The target is a bacterial oxidized purine nucleoside triphosphate hydrolase, a type of enzyme that breaks down damaged nucleotides. The site spans a set of strands and the neighboring helices and loops, where hydrophobic side chains lie among charged ones.

Target sequence: MGLMRHATLCFPIRVNTASGTVSEILLAEKKSGFGKGKIVGIGGGIESGETALQAVVRETREECHLSVCVVDLQPMAKLIFDFPYRPGWNHLVEAFLTEVWTGNLTETAEVKPIWLAVSKIPYHKMWADARHWLPLVLERQQITASFTYNSDNQTLASIDIEVLGLRSYRI

The starting design was a 67-residue minibinder with two helices: NEEKIKIVQEMKIEIRSMQNDIMALAKLVQDATQKKESKEKIDALVEQYDKLTEILVALMMLKKKLK

The two are predicted to dock like this:
Amino acid sequence: MGLMRHATLCFPIRVNTASGTVSEILLAEKKSGFGKGKIVGIGGGIESGETALQAVVRETREECHLSVCVVDLQPMAKLIFDFPYRPGWNHLVEAFLTEVWTGNLTETAEVKPIWLAVSKIPYHKMWADARHWLPLVLERQQITASFTYNSDNQTLASIDIEVLGLRSYRI
Amino acid sequence: NEEKIKIVQEMKIEIRSMQNDIMALAKLVQDATQKKESKEKIDALVEQYDKLTEILVALMMLKKKLK
């Protein structure tokens, strides 16, 4: 992880109480910085001396004024994003779900938060990788994945997803 | 070529095993936090989590190169 950026994503979700299936997800329109103009999850870089779990708590408070607790975070994914033509953009991302939070959701200078039905997620406004892994996470699959971008830094050259507990010939 | 396929499959098994261990460590951090255990104990669990995550990422990157 030496030269790779290390960041978190947190997805507050609402579930149907009878079925337990995910019905809604909180996403955000990025207003500045890396990924400006895209729809993304709430998150950002892990700071020195900070754990991934602590970074989720800090970022959700800073970006959208929600308070989440470490005990409620559900680890879902370890994601590698490789940009051979822009290697300063290489990322390791740890992604989490949460069904529990407090506070009042607020638009900030960094993001405009948006609650969306799962069926209405605008993948065409997201990074090209999201349509390949976010549906799995929302189906409650824990995954590792790596994605390599083409020279345009917008389309994917390769996709490698492993779902926890599945044999390779079954996927 | 046959040796490479074996190595990749062994790496998949190890990656899965390490991810399970990392998930177990995350739960231990959460339990320790809820029980209000010492900062020193929580920091030690987090250090283990971080070290295993580093190794996991290295394996994921190496597997990608071999495929």

All structures and outcomes here were predicted by computer rather than measured.

## Round 1: Gln9 and Arg16

Engineered into the starting binder, arginine in place of Gln9 and asparagine in place of Arg16 tightened predicted binding, making this the parent sequence. On the first helix, position 9 remained without a steady partner, while position 16 went from resting against the target's Leu164 to grazing it. Binder Val57 gained target Met1, but the contacts hardly explain the improvement.

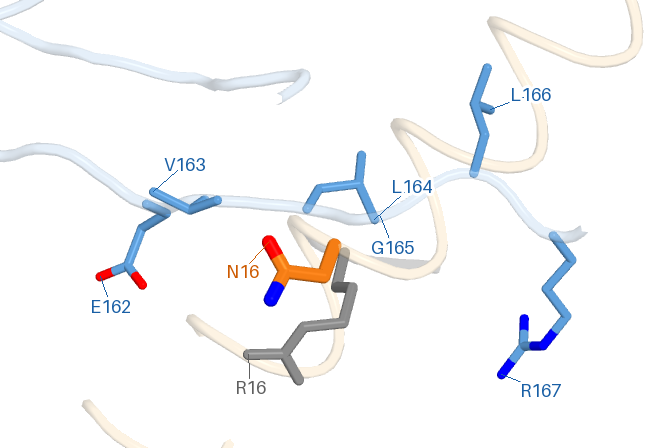
Asparagine (orange) in place of Arg16 (gray), with target residues Glu162 through Arg167 (blue). Here and below, any dashes link polar atoms that lie close in one sampled model; the discussion ignores those that don't recur across predictions.

## Round 2: Tyr49

Phenylalanine in place of Tyr49, compared with the parent sequence, produced far looser predicted binding. From the second helix, tyrosine had hydrogen-bonded to the target's Lys78 and Glu94. Phenylalanine lacks the necessary hydroxyl and found no stable contact, suggesting that this pose depended on those bonds.

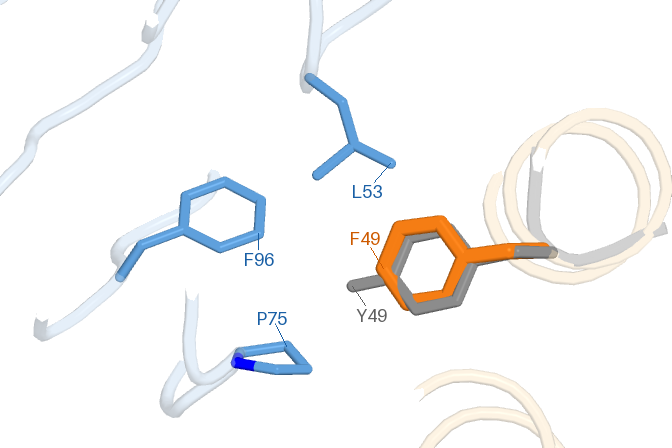
Phenylalanine in place of Tyr49 near target Leu53, Pro75 and Phe96, with the old binder overlaid on the new pose.

## Round 3: Lys12, Gln30 and Tyr49

Introducing methionine in place of Lys12, tyrosine in place of Gln30 and phenylalanine in place of Tyr49 sharply lowered predicted binding. The original residues had supplied a salt bridge to target Glu162 and hydrogen bonds to Lys78, Glu94 and the target's backbone. The variant could not be placed reliably, so the cause is uncertain.

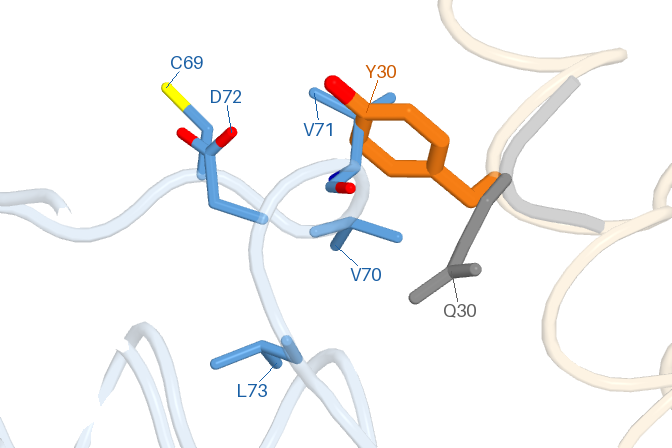
Tyrosine in place of Gln30, overlaid on the earlier pose beside target Cys69 through Leu73.

## Round 4: Ile15, Asn20 and Leu56

Built into the parent sequence, glutamine in place of Ile15, glutamine in place of Asn20 and tryptophan in place of Leu56 greatly loosened modelled binding. Positions 15 and 20 lost their packing against target Thr144 and Leu164, while tryptophan reached beyond Lys78 to Ile80 and Thr144. The binder shifted, perhaps to accommodate that bulk, though no mutation can be singled out.

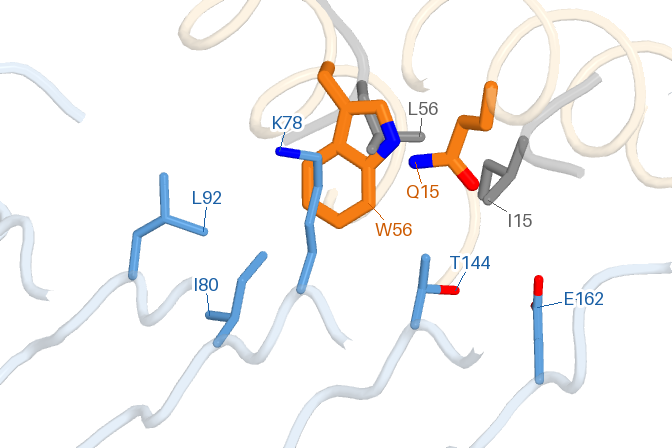
Tryptophan in place of Leu56 and glutamine in place of Ile15, with target Lys78, Ile80, Thr144 and Glu162.

## Round 5: Thr33

Glycine in place of Thr33 produced tighter predicted binding and was carried forward. This loop position, previously without a steady contact, now brushed target Val71. Binder Val29 and Ile42 also settled against Val71, and binder Ala26 against target Pro75, although other contacts were lost. Glycine's flexibility may have let the helices reseat.

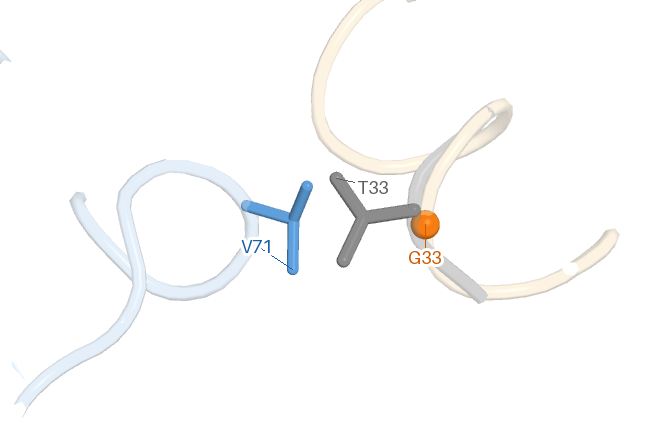
Glycine in place of Thr33 near target Val71, with the old binder overlaid on the new pose.

## Round 6: Tyr49

Introducing phenylalanine in place of Tyr49 into this new parent left predicted binding intact, and tyrosine stayed. Unlike in round 2, the tyrosine already lacked its bond to target Glu94. Phenylalanine gave up the bond to Lys78 but nestled among the target's Leu53, Pro75 and Phe96, which plausibly compensated.

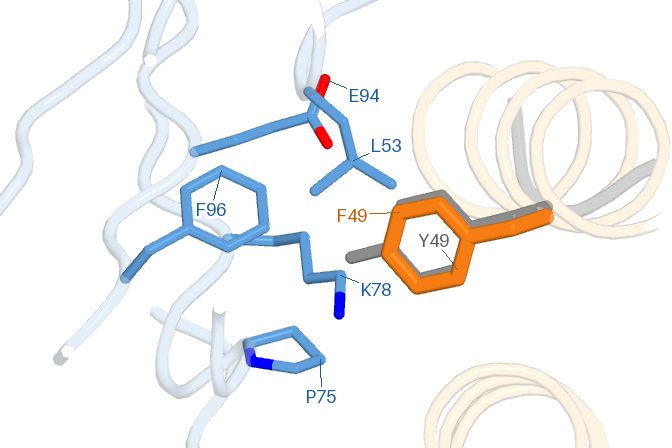
Phenylalanine in place of Tyr49, with target Leu53, Pro75, Lys78, Glu94 and Phe96.

## Round 7: Ala26

Engineered into the first helix, leucine in place of Ala26 loosened predicted binding. Leucine kept target Pro75 and added Leu53, but binder Val46 lost Leu53, and binder Val29 and Ile42 left target Val71. The larger side chain may have displaced its neighbors, outweighing contacts regained by binder Gln30.

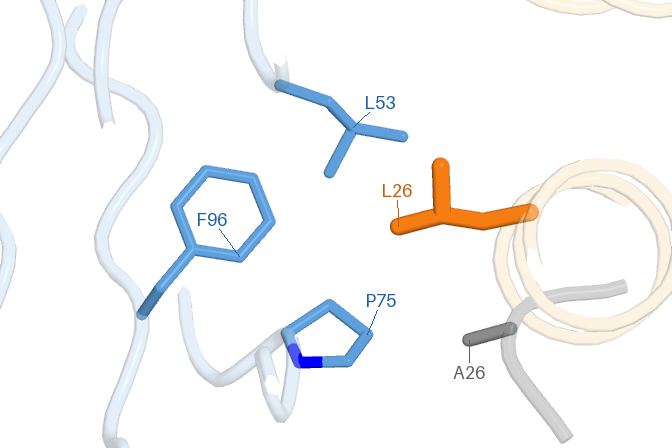
Leucine in place of Ala26, with target Leu53, Pro75 and Phe96.

## Round 8: Met61

Glutamate in place of Met61, late in the second helix, gave weaker computed binding than the parent sequence. Methionine had lain against the target's Met1, Met4 and Ile80, which glutamate only skimmed. A charged group probably suits this greasy patch poorly.

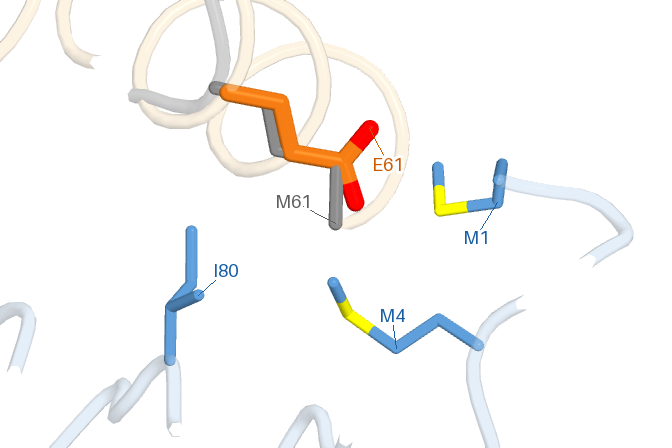
Glutamate in place of Met61, with target Met1, Met4 and Ile80.

## Round 9: Asp43

Introducing asparagine in place of Asp43 left predicted binding about the same, and the parent stood. Neither residue made steady contact with the target from this second-helix position, so the charge likely mattered little.

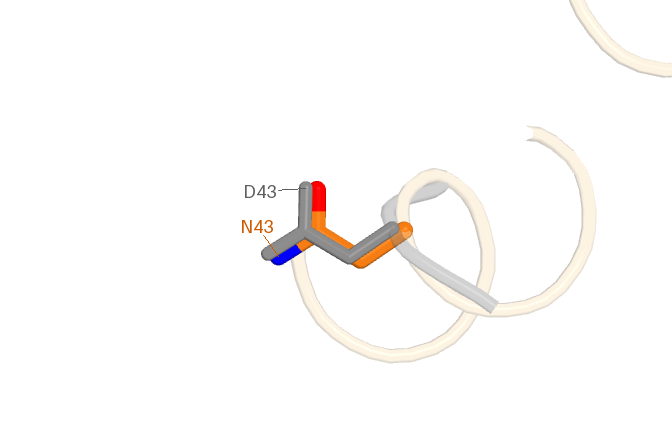
Asparagine in place of Asp43, with no target residue close enough to draw.

## Round 10: Ile22

Built into the first helix, tyrosine in place of Ile22 greatly weakened predicted binding. Isoleucine had only grazed target Lys78, whereas tyrosine met Pro75 and hydrogen-bonded to Lys78 and Glu94. However, binder Tyr49 lost its bond to Lys78, and binder Lys64 its salt bridge to target Asp82. The newcomer apparently competed with existing interactions.

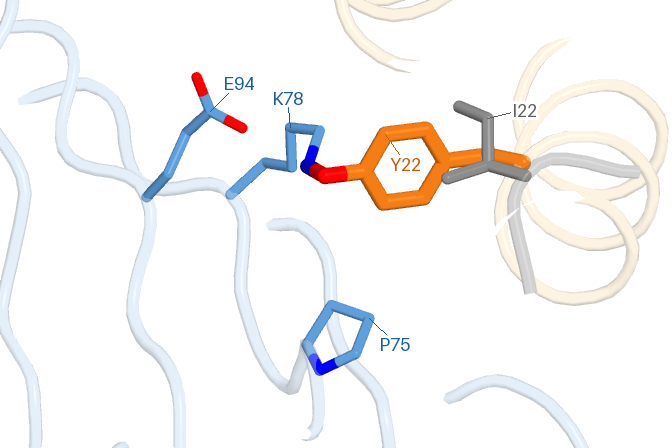
Tyrosine in place of Ile22, with target Pro75, Lys78 and Glu94.

## Round 11: Gln19, Val29 and Val46

Isoleucine in place of Gln19, phenylalanine in place of Val29 and alanine in place of Val46 produced tighter modelled binding, and all three entered the parent sequence. Position 19 moved from target Thr144 and Leu164 to Pro75, a fitting hydrophobic partner. Position 29 lost target Val71, while position 46 kept Thr51 and Leu53. The binder shifted, and its Arg9 gained a salt bridge to target Glu162 and a hydrogen bond to the backbone of Val163. The credit belongs to the set.

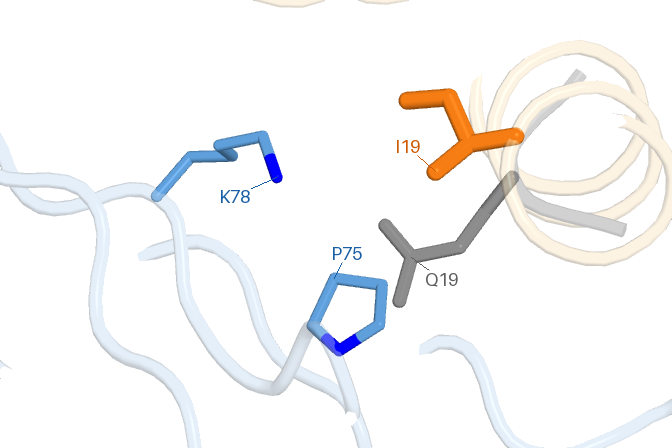
Isoleucine in place of Gln19 near target Pro75 and Lys78, with the old binder overlaid on the new pose.

## Round 12: Ile13 and Glu47

Introducing lysine in place of both Ile13 and Glu47 left predicted binding intact, and neither was kept. Lys13 leaned on target Leu164 as isoleucine had, presumably through its hydrocarbon stem. Position 47 eased away from target Thr51 at no evident cost.

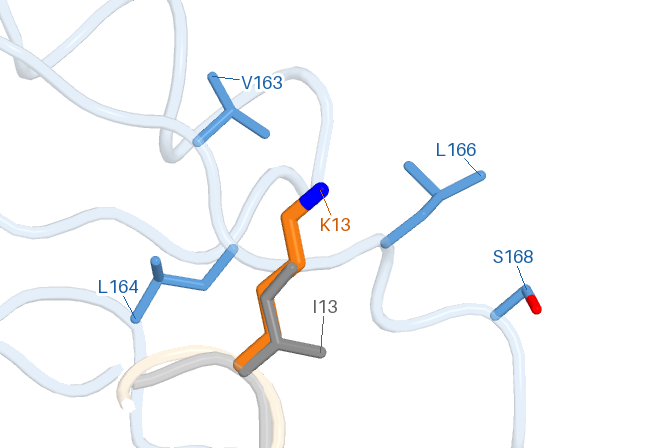
Lysine in place of Ile13, with target Val163, Leu164, Leu166 and Ser168.

## Round 13: Glu47 and Lys63

Engineered into the parent sequence, lysine in place of Glu47 and leucine in place of Lys63 preserved predicted binding but were not adopted. Position 63 surrendered salt bridges to target Asp160 and Glu162. New ones, from binder Lys67 to target Glu162 and binder Glu14 to target Arg167, may have offset the loss.

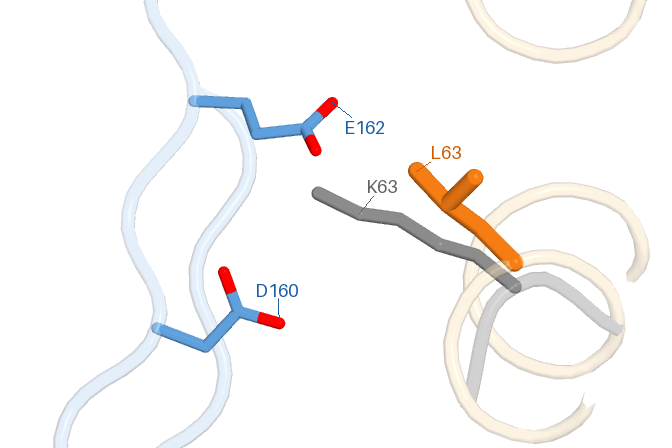
Leucine in place of Lys63, with target Asp160 and Glu162.

## Round 14: Ser17 and Lys27

Alanine in place of Ser17 and isoleucine in place of Lys27 produced equivalent computed binding, leaving the parent unchanged. On the first helix, position 17 had no steady partner either way, and position 27 exchanged target Val71 for Ile171, seemingly an even hydrophobic trade.

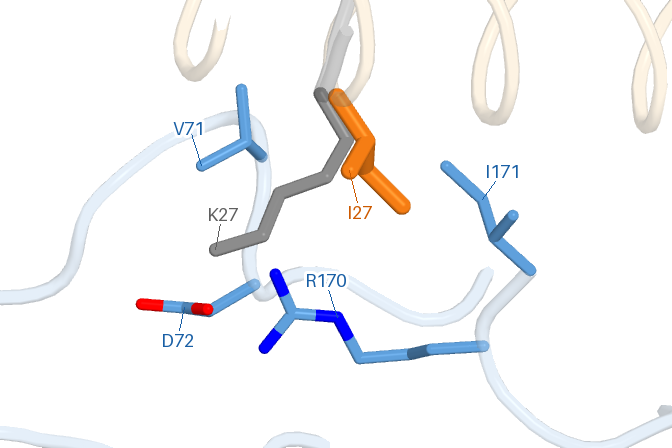
Isoleucine in place of Lys27, with target Val71, Asp72, Arg170 and Ile171.

## Round 15: Met61

Introducing tyrosine in place of Met61 left predicted binding about level, so methionine stayed. The ring kept contact with target Ile80 and added Met1. Taken with the glutamate result, this suggests that nonpolar surface matters more here than exact shape.

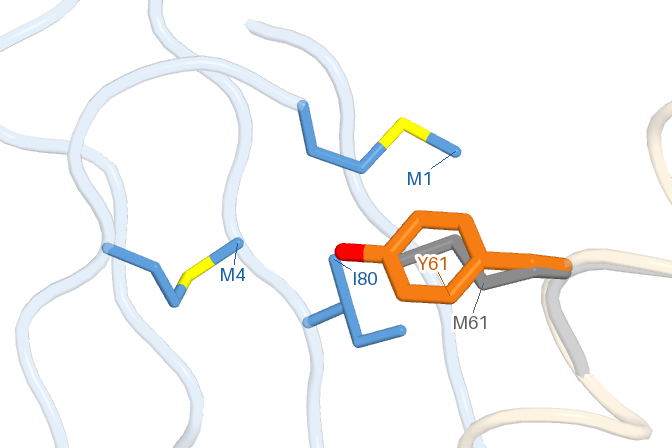
Tyrosine in place of Met61, with target Met1, Met4 and Ile80.

## Round 16: Arg9, Lys12 and Lys64

Built into the parent sequence, valine in place of Arg9, isoleucine in place of Lys12 and tyrosine in place of Lys64 preserved modelled binding and were not retained. Their positions lost salt bridges to target Glu162 and Asp82, though Val9 still touched target Glu162 and Ile12 target Leu164. The contacts do not explain why this cost so little.

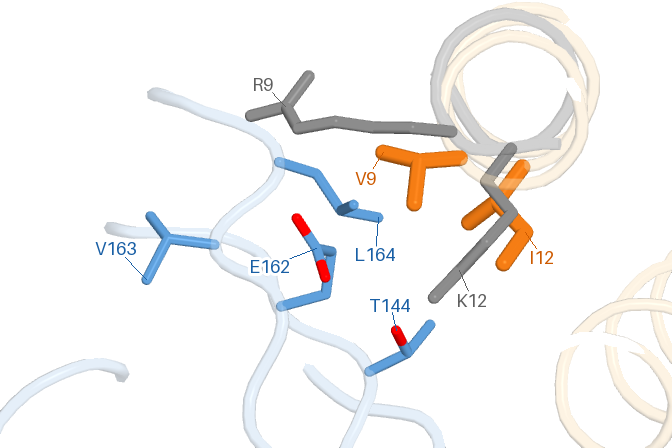
Isoleucine in place of Lys12 and valine in place of Arg9, with target Thr144, Glu162, Val163 and Leu164.

## What this target wants

The best design combined the mutations of rounds 1, 5 and 11, with a confidently modelled interface and far better predicted binding than the start.

Final sequence: NEEKIKIVREMKIEINSMINDIMALAKLFQDAGQKKESKEKIDALAEQYDKLTEILVALMMLKKKLK

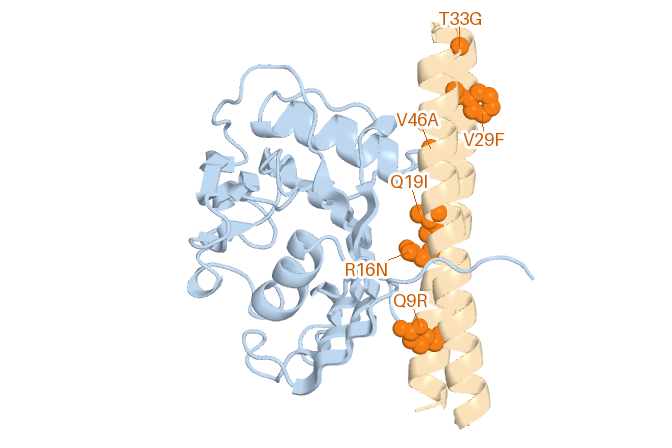
The final complex, with the target pale blue, the binder pale orange and the mutated side chains as orange spheres.

The predictions favor a largely hydrophobic interface. Binder Ile19, Met23, Ile42 and Ala46 cover the target's Leu53, Val71 and Pro75 region, while binder Leu56, Val57, Met60 and Met61 cover the strands around Ile80, Leu92 and Thr144. Position 49 suits an aromatic ring, with tyrosine the safer choice because it can also hydrogen-bond to target Lys78. Glycine is favored at loop position 33, and methionine or tyrosine at 61.

Around the edge, binder Asn16 and Asn20 hydrogen-bond to target Gln142, and basic residues at 9, 12, 63 and 64 meet the target's Asp82, Asp160 and Glu162, although those salt bridges appeared replaceable. The predictions argue against glutamate at 61 and against extra bulk at 22 or 26, where new contacts came at the expense of existing ones.